The surface that this binder covered was largely helical, with aromatic and aliphatic side chains lying among arginines. It belonged to a ribbon-helix-helix domain-containing protein from Rhodocyclales, and the binder was a three-helix minibinder of 93 residues. All structures here were modelled, so every effect on binding is a prediction rather than a measurement.

Target sequence: MCEYFVKADPIQYEQRTRTIRIHGVLTSIRLENMVWDILAEMAEEEQCTTNHLVVTFHDEILAHRGEVPNFASFLRVTCMRYLRRKLIAAERALPNAPSPALPASASKIVAMATRP

Starting binder: HPPTPEEIEEIEEIERLQAQLFSDLMEIVGQGGVADEPTMRLLREMIRAIERLIRRLEKYADHNEQARNALMQAKVIRQFLKDELGLLEWLAQ

The two are predicted to dock like this:
Amino acid sequence: MCEYFVKADPIQYEQRTRTIRIHGVLTSIRLENMVWDILAEMAEEEQCTTNHLVVTFHDEILAHRGEVPNFASFLRVTCMRYLRRKLIAAERALPNAPSPALPASASKIVAMATRP
Amino acid sequence: HPPTPEEIEEIEEIERLQAQLFSDLMEIVGQGGVADEPTMRLLREMIRAIERLIRRLEKYADHNEQARNALMQAKVIRQFLKDELGLLEWLAQ
């Protein structure tokens, strides 16, 4: 996972805006190319288009919460959770799948990164 | 102009640190992202850490392509950290 992200082509970090019609309203959404690619992968699994999937997420949030604040942020978080679930599924499919590591290192890395 | 050995070591250390921050974010996400104060506090600390790495990389990005690419990656990691924190803060309301 982290090696795949770290070794990604730099173009994957660049942002791209797409305009999607959500119930007759043109909505501009700015996301990284990698996030658009993840949304496309999710849509393929659901046998729909990326645009249809995005509209579906919007409607589900609206129905559940009554509002859709910061939709781009929600899409990025959703993509991150999708990737994490795919990584776990792939690890468990391996014959000697390693045990998941807890983030015990996070506080140590934060301290190392903030040293003067 | 060619990078010095010190510059190369600095950029590589930063790359290791930001990759570890991303890995730690993925573990936080994989554990369900509980909207509690310790988790949100940790995310705020990680954001401060990636922002410091960004500032260190900016010293080299004008003349070093590796640093420029690492800077782009660090900004993406920062955005993902902010997105996760924002979601947890929203859920905690």
């Amino acid at each position: 996972m982290c090696e795949y992200f770290v070794k990604a082509d730099p173009i994957q970090y660049e942002q791209r805006t797409r305009t999607i019609r959500i119930h007759g309203v043109l909505t501009s959404i700015r996301l990284e190319n990698m996030v658009w690619d993840i949304l496309a992968e999710m849509a393929e699994e659901e046998q729909c288009t990326t645009n249809h999937l995005v509209v579906t997420f919007h409607d589900e949030i609206l129905a559940h919460r009554g509002e859709v604040p910061n939709f781009a942020s929600f899409l990025r978080v959703t993509c991150m959770r999708y990737l994490r679930r795919k990584l776990i599924a792939a690890e468990r499919a391996l014959p000697n799948a390693p045990s998941p590591a807890l983030p015990a290192s996070a506080s140590k890395i934060v301290a190392m990164a903030t040293r003067p | 102009h060619p990078p010095t050995p010190e510059e190369i070591e600095e950029i590589e250390e930063i790359e290791r640190l930001q990759a570890q921050l991303f890995s730690d974010l993925m573990e936080i996400v994989g554990q369900g992202g509980v909207a509690d104060e310790p988790t949100m506090r940790l995310l705020r600390e990680m954001i401060r850490a990636i922002e410091r790495l960004i500032r260190r990389l900016e010293k080299y990005a004008d003349h070093n392509e590796q640093a420029r690419n690492a800077l782009m990656q660090a900004k993406v990691i920062r955005q993902f950290l902010k997105d996760e924190l924002g979601l947890l803060e929203w859920l905690a309301q």

The first mutant changed alanine 19 to valine and phenylalanine 80 to leucine, and it scored above the start, becoming the current lead. Valine, in helix 1, still rested on target Val6. Leucine, in helix 3, kept target Arg76 and Met80 but gave up the ring's contacts with Phe5, Met34 and Val35. These contacts did not explain the gain.

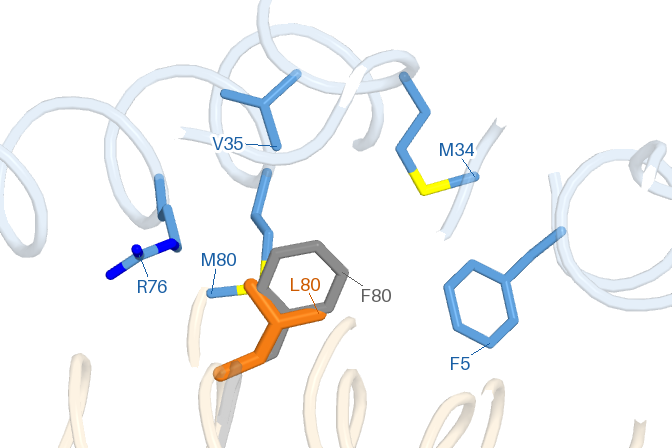
Phenylalanine 80 (old, gray) to leucine (new, orange), with target Phe5, Met34, Val35, Arg76 and Met80 in blue. Only one of the repeated predictions is pictured each time, with dashes for its possible hydrogen bonds; the discussion ignores those that don't recur across predictions.

With methionine 26 to tryptophan and glycine 30 to aspartate, both in helix 1, the design was predicted to bind far worse. Methionine had lain against target Met1, Met80 and Arg84, and glycine had grazed Arg84. The mutant could not be placed reliably, so crowding by the bulky indole was only a possible cause.

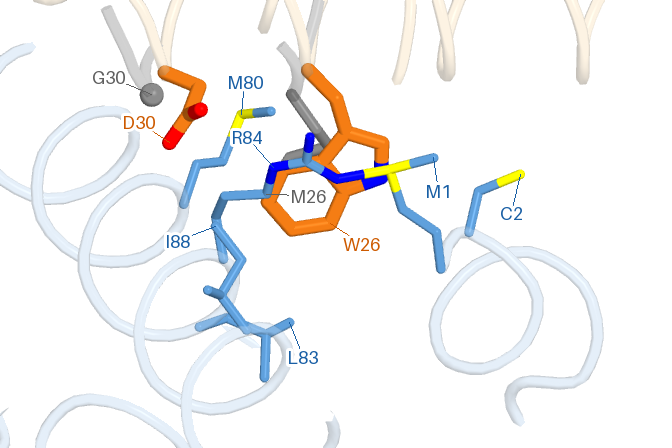
Methionine 26 to tryptophan and glycine 30 to aspartate, with target Met1, Met80 and Arg84.

Swapping glycine 33 to glutamate and methionine 72 to lysine made the design far more likely to bind, by the model, and both swaps were kept. The loop glycine had only brushed target Arg81, whereas glutamate formed a salt bridge with target Arg65. In helix 3, lysine lost methionine's contact with target Pro10 but stayed on Tyr13 and paired with Glu14. Complementary charge probably helped, though neither swap was tested alone.

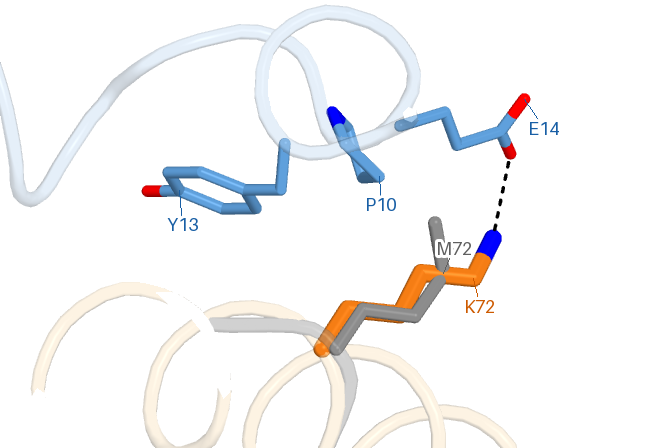
Methionine 72 to lysine, with target Pro10, Tyr13 and Glu14.

Alanine 49 to phenylalanine, in helix 2, scored below the current lead. Alanine had sat against target Val110; the ring met Ala113 instead, and binder Trp90 lost a hydrogen bond to target Glu67. The larger side chain may have shifted the fit.

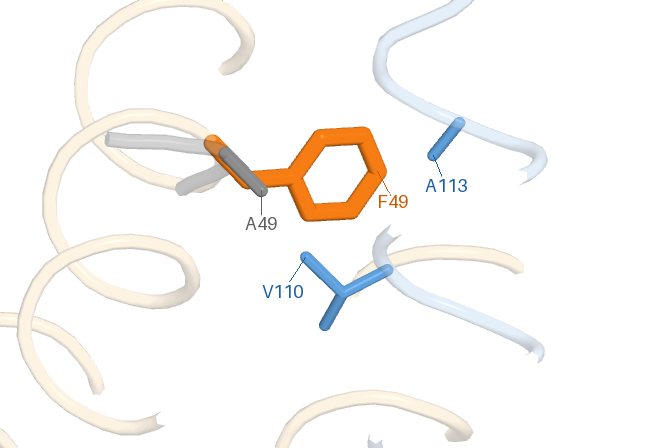
Alanine 49 to phenylalanine, with target Val110 and Ala113.

A mutant changing leucine 87 to tyrosine was predicted to bind better and took over as the current lead. This helix 3 position kept target Val77 and now reached Arg81, plausibly because tyrosine offers both a nonpolar face and a polar tip. Binder Val29 also gained target Arg84, and the backbone of binder Gly32 hydrogen-bonded to Arg81, although binder Phe22 and Trp90 lost contacts.

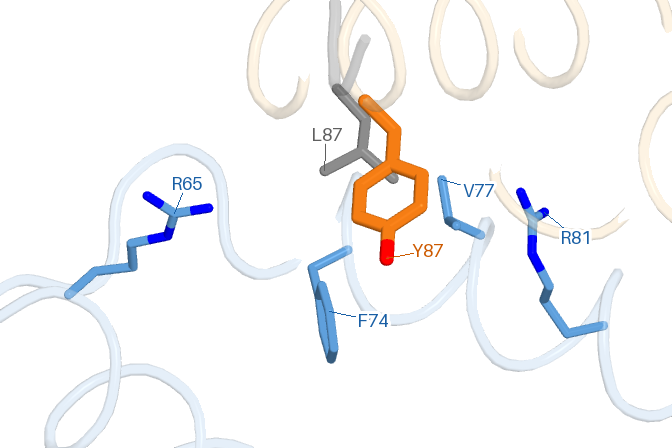
Leucine 87 to tyrosine, with target Val77 and Arg81.

Glutamate 27 to aspartate, combined with arginine 56 to asparagine, scored level with the current lead and was not retained. The shorter acid lost its salt bridge to target Arg84, and position 56 lost faint contact with target Ala113 and Arg115. That bridge appeared dispensable here.

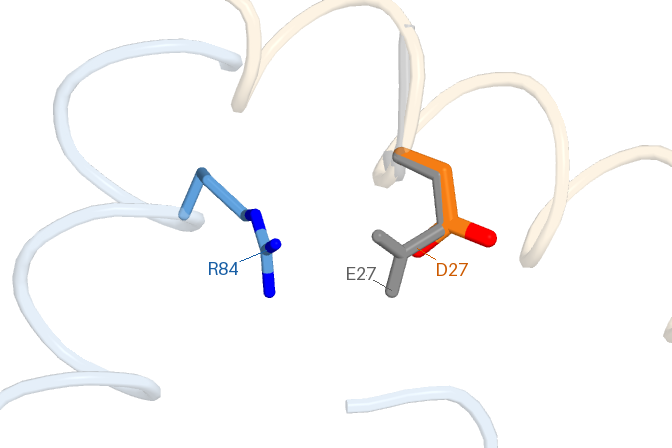
Glutamate 27 to aspartate, with target Arg84 and the old binder laid onto the new pose.

The next mutant joined serine 23 to glutamine, aspartate 24 to asparagine, arginine 52 to tyrosine and glutamate 84 to alanine, and was less likely to bind, by the model. Positions 23 and 24 stayed marginal, while tyrosine added target Ala113 to the existing contact with Thr114. Alanine gave up the salt bridge to target Arg81 and scarcely reached Val77, and binder Gly32 lost its bond to Arg81. Releasing that arginine was a plausible cost, though not an isolated one.

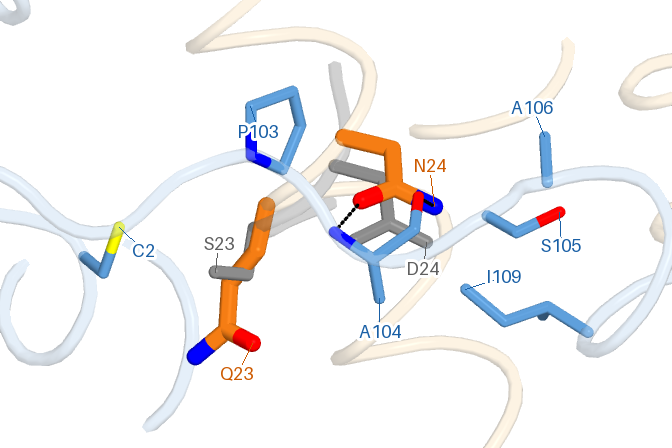
Aspartate 24 to asparagine and serine 23 to glutamine, with target Cys2, Ser105, Ala106 and Ile109.

Predicted binding hardly moved on changing methionine 46 to glutamine, and the current lead stood. A glancing contact with target Val110 vanished, and binder Ala49 and Leu53 came away from the target, suggesting that this stretch of helix 2 contributed little.

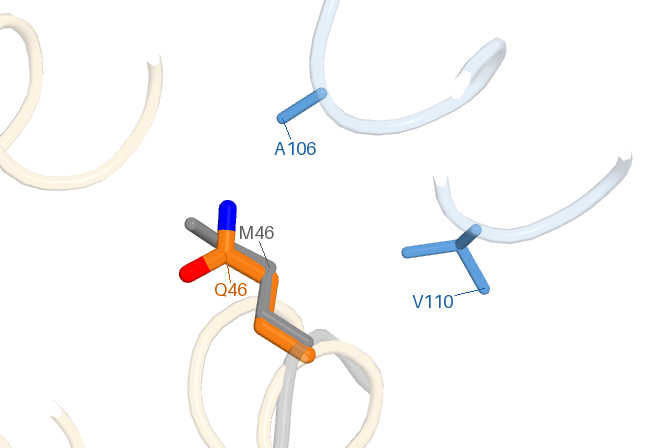
Methionine 46 to glutamine, with target Ala106 and Val110.

Valine 19 to alanine, aspartate 24 to asparagine, glutamine 73 to leucine and glutamate 84 to tyrosine together scored above the current lead, and all were carried forward. The restored alanine still met target Val6, while asparagine had no lasting partner. Leucine gave up a hydrogen bond to target Tyr13 but nestled among Phe5, Val6 and Tyr13. Tyrosine exchanged the salt bridge to target Arg81 for packing against Val77 and Met80, and binder Glu33 now paired with Arg81. The design seemed to cover more nonpolar surface while still satisfying that charge.

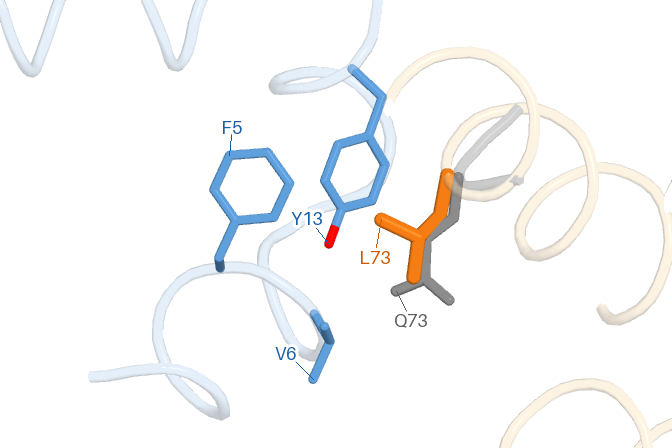
Glutamine 73 to leucine, with target Phe5, Val6 and Tyr13.

Changing valine 76 to proline and leucine 80 to methionine gave a mutant predicted to bind far worse. Proline kept target Tyr13 but lost Phe5 and Glu32; methionine held target Phe5 and Met80 but lost Arg76. Proline lacks the backbone hydrogen that a helix uses for bonding, so it may also have disturbed helix 3.

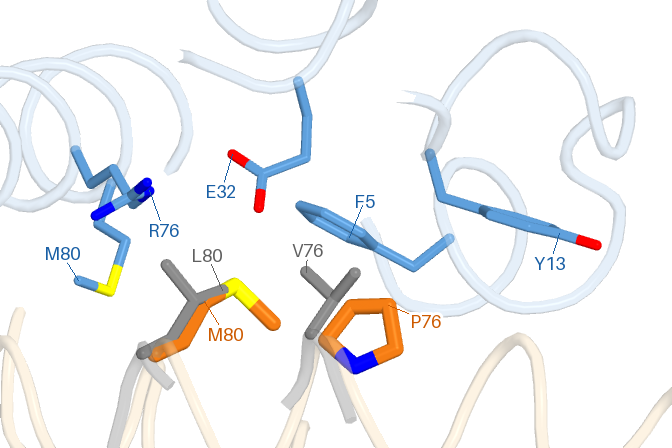
Leucine 80 to methionine and valine 76 to proline, with target Phe5, Tyr13, Glu32, Arg76 and Met80.

Leucine 25 to isoleucine with leucine 73 to phenylalanine scored far below the current lead. Isoleucine drew back from target Met80. Phenylalanine retained target Val6 and Tyr13, but it lost target Phe5, as did binder Val76 and Leu80. The ring may have been too large to let helix 3 settle there.

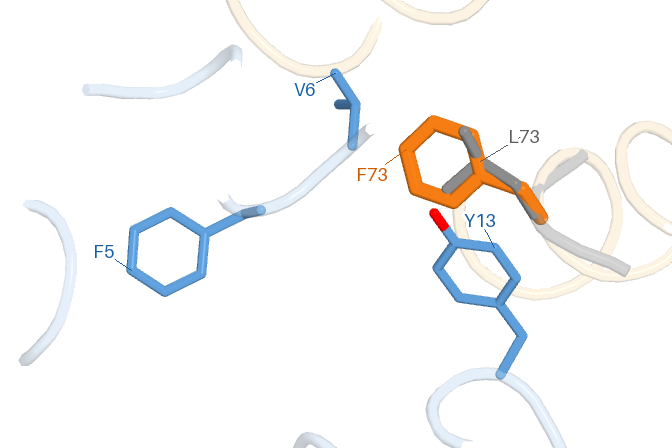
Leucine 73 to phenylalanine, with target Phe5, Val6 and Tyr13.

By the model, leucine 53 to tyrosine left the design about as likely to bind, and the swap was dropped. Contact with target Ala113 disappeared at no evident cost, again suggesting a minor role for helix 2.

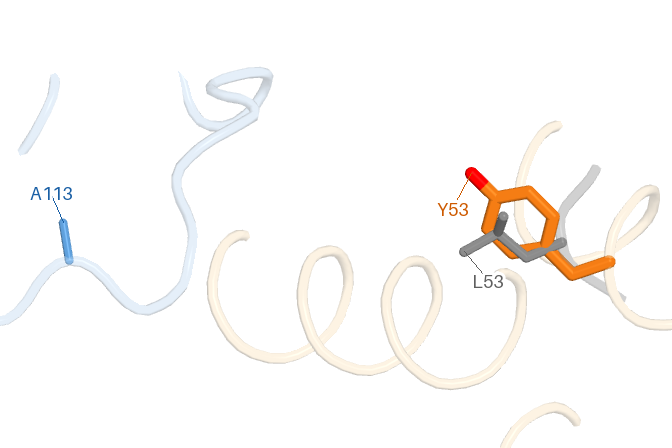
Leucine 53 to tyrosine, with target Ala113.

When leucine 73 to phenylalanine was paired with aspartate 83 to glutamate, the mutant was predicted to bind far worse. It had no dependable pose. Leucine had fitted against target Phe5, Val6 and Tyr13, while aspartate had hydrogen-bonded to target Ser73 and formed a salt bridge with Arg76. A longer acid might spoil that geometry, but the phenylalanine could equally have been responsible.

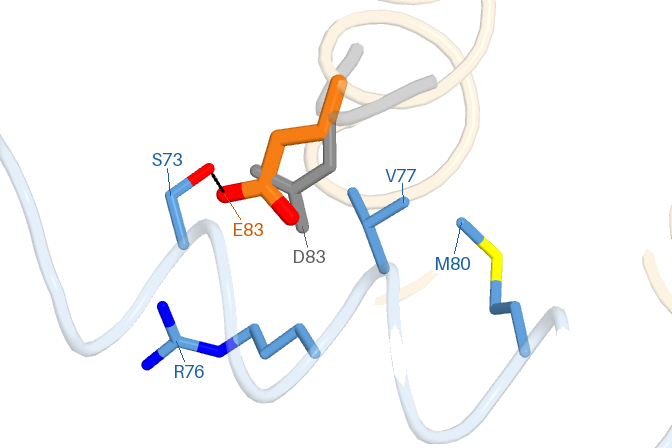
Aspartate 83 to glutamate, with target Ser73 and Arg76.

Asparagine 24 to glutamine plus glutamate 33 to glutamine scored about the same as the current lead, which stayed. Position 24 now skimmed target Pro103, Ser105, Ala106 and Ile109, and position 33 lost its salt bridge to target Arg81. The loop's charge seemed inessential in this setting.

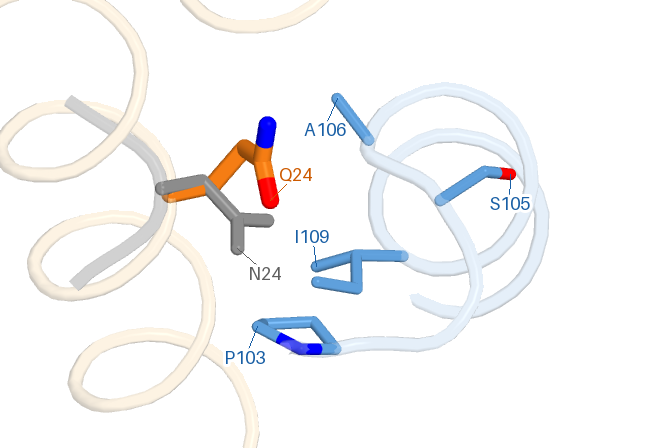
Asparagine 24 to glutamine, with target Pro103, Ser105, Ala106 and Ile109.

A swap of serine 23 to aspartate made no real difference to predicted binding and was not adopted. Aspartate sat more firmly on target Cys2, while binder Arg56 came near the like charge of target Arg115. These effects may have been small or may have cancelled.

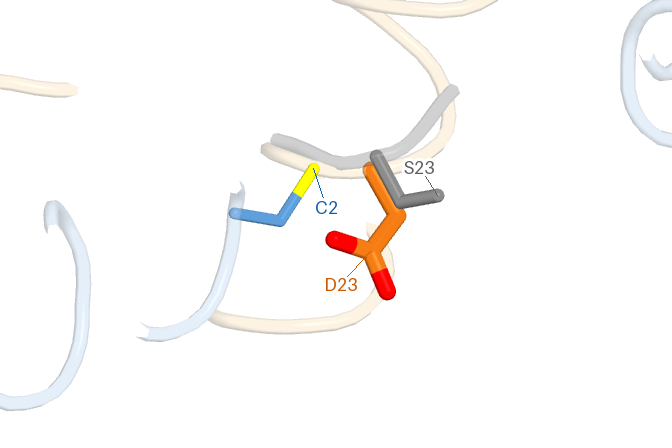
Serine 23 to aspartate, with target Cys2.

The mutant with leucine 17 to methionine and glutamate 45 to arginine scored on a par with the current lead and did not replace it. Position 17 left target Met112, and position 45 lost its light touch on target Val110. Little seemed to depend on these contacts near the target's C-terminus.

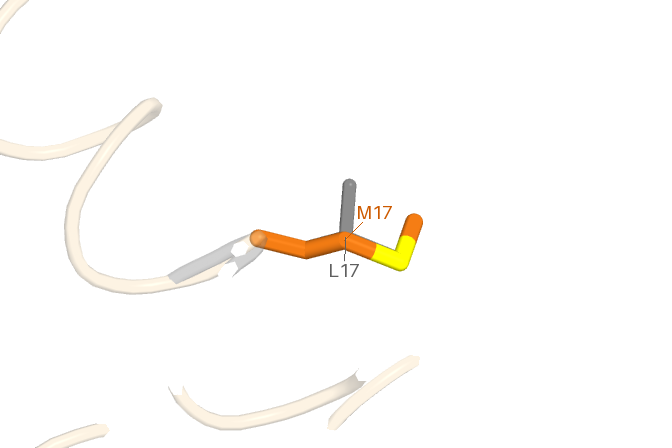
Leucine 17 to methionine, with the old binder laid onto the new pose and no target residue near enough to draw.

Phenylalanine 22 to leucine, glycine 30 to alanine, glutamate 45 to leucine and aspartate 83 to leucine made the design far less likely to bind, by the model. No trustworthy pose emerged. Positions 30 and 45 had been peripheral, but the ring had covered target Cys2, Phe5 and Val6, and leucine could not reproduce aspartate's polar bonds to target Ser73 and Arg76. The swaps at 22 and 83 were therefore the likelier causes.

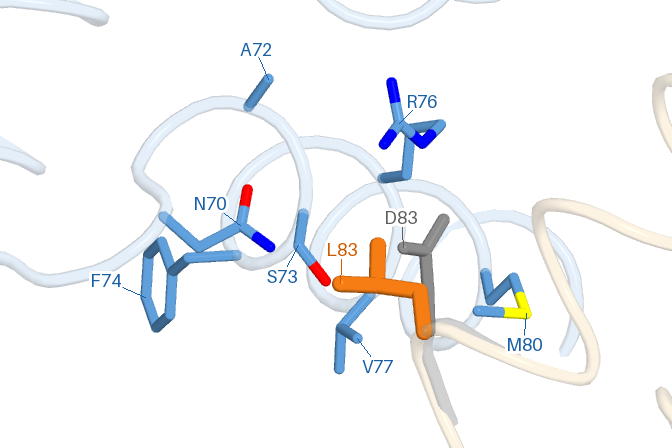
Aspartate 83 to leucine, with target Ser73 and Arg76 and the mutant laid onto the earlier design's pose.

Glutamate 33 to glutamine with tyrosine 84 to leucine scored far below the current lead. Glutamine touched target Arg81 without a salt bridge, and leucine hardly reached target Val77 and Met80, where the ring had packed. Since the same glutamine had been tolerated earlier, losing the tyrosine probably mattered more.

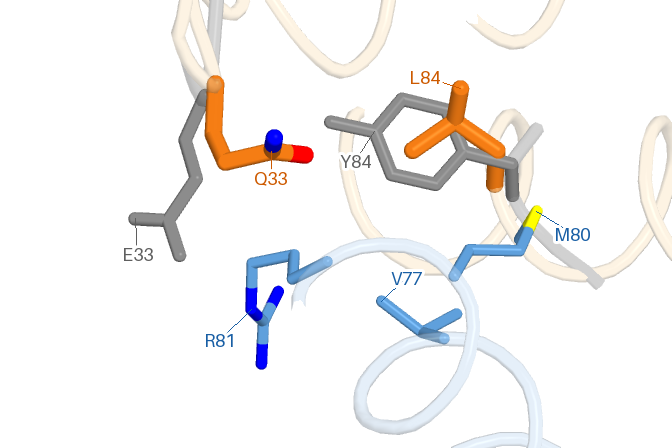
Tyrosine 84 to leucine and glutamate 33 to glutamine, with target Val77, Met80 and Arg81.

With glutamate 27 to histidine and tyrosine 87 to glycine, the design was predicted to bind far worse. Histidine lost the salt bridge to target Arg84 and merely grazed Ala101. Glycine removed both the packing on target Val77 and a hydrogen bond to Arg81, and may have loosened the helix. The Arg84 bridge had seemed expendable before, which pointed toward position 87.

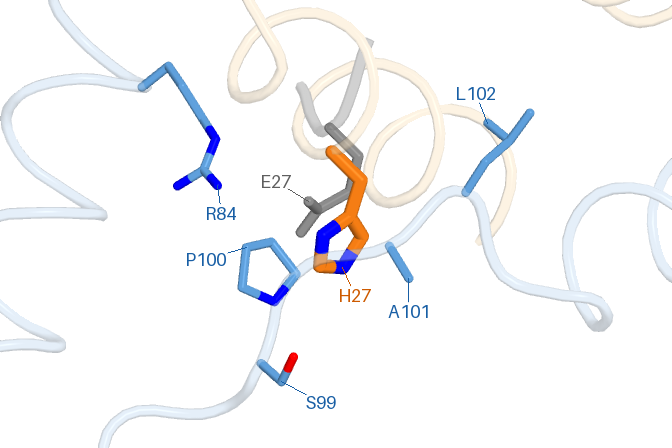
Glutamate 27 to histidine, with target Arg84 and Ala101.

The best design overall was the ninth mutant, which scored far above the start and had a confidently predicted interface. It differed from the starting binder by Asn24, Glu33, Lys72, Leu73, Leu80, Tyr84 and Tyr87.

Final binder: HPPTPEEIEEIEEIERLQAQLFSNLMEIVGQGEVADEPTMRLLREMIRAIERLIRRLEKYADHNEQARNALKLAKVIRQLLKDYLGYLEWLAQ

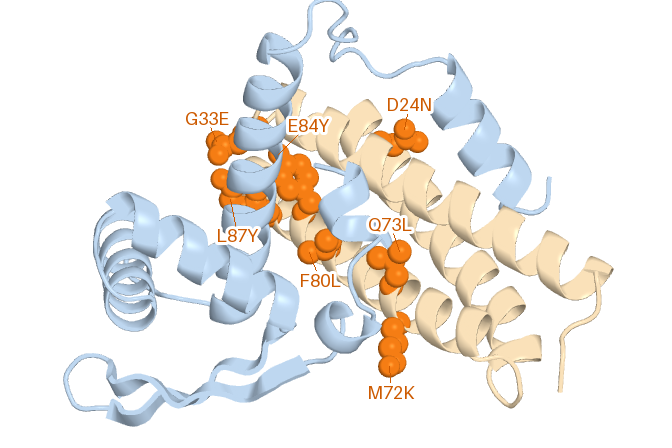
The final complex, with the target pale blue, the binder pale orange and side chains that differ from the start as orange spheres.

The predictions favored an interface carried by helix 3 and supported by helix 1. Medium-sized aliphatic side chains at binder positions 73, 76 and 80 gathered around target Phe5, with binder Phe22 alongside, while binder Leu25, Met26 and Val29 covered target Met80. Tyrosines at binder positions 84 and 87 suited the patch of target Val77, Met80 and Arg81. Charges were matched by binder Asp83 at target Arg76 and binder Lys72 at target Glu14, whereas the acids at binder positions 27 and 33 and several helix 2 contacts appeared less important.

The predictions disfavored phenylalanine at binder position 49. On the evidence of combined swaps, they also argued against bulky rings at 26 and 73, proline at 76, replacing the aspartate at 83, and smaller side chains in place of the rings at 22, 84 and 87.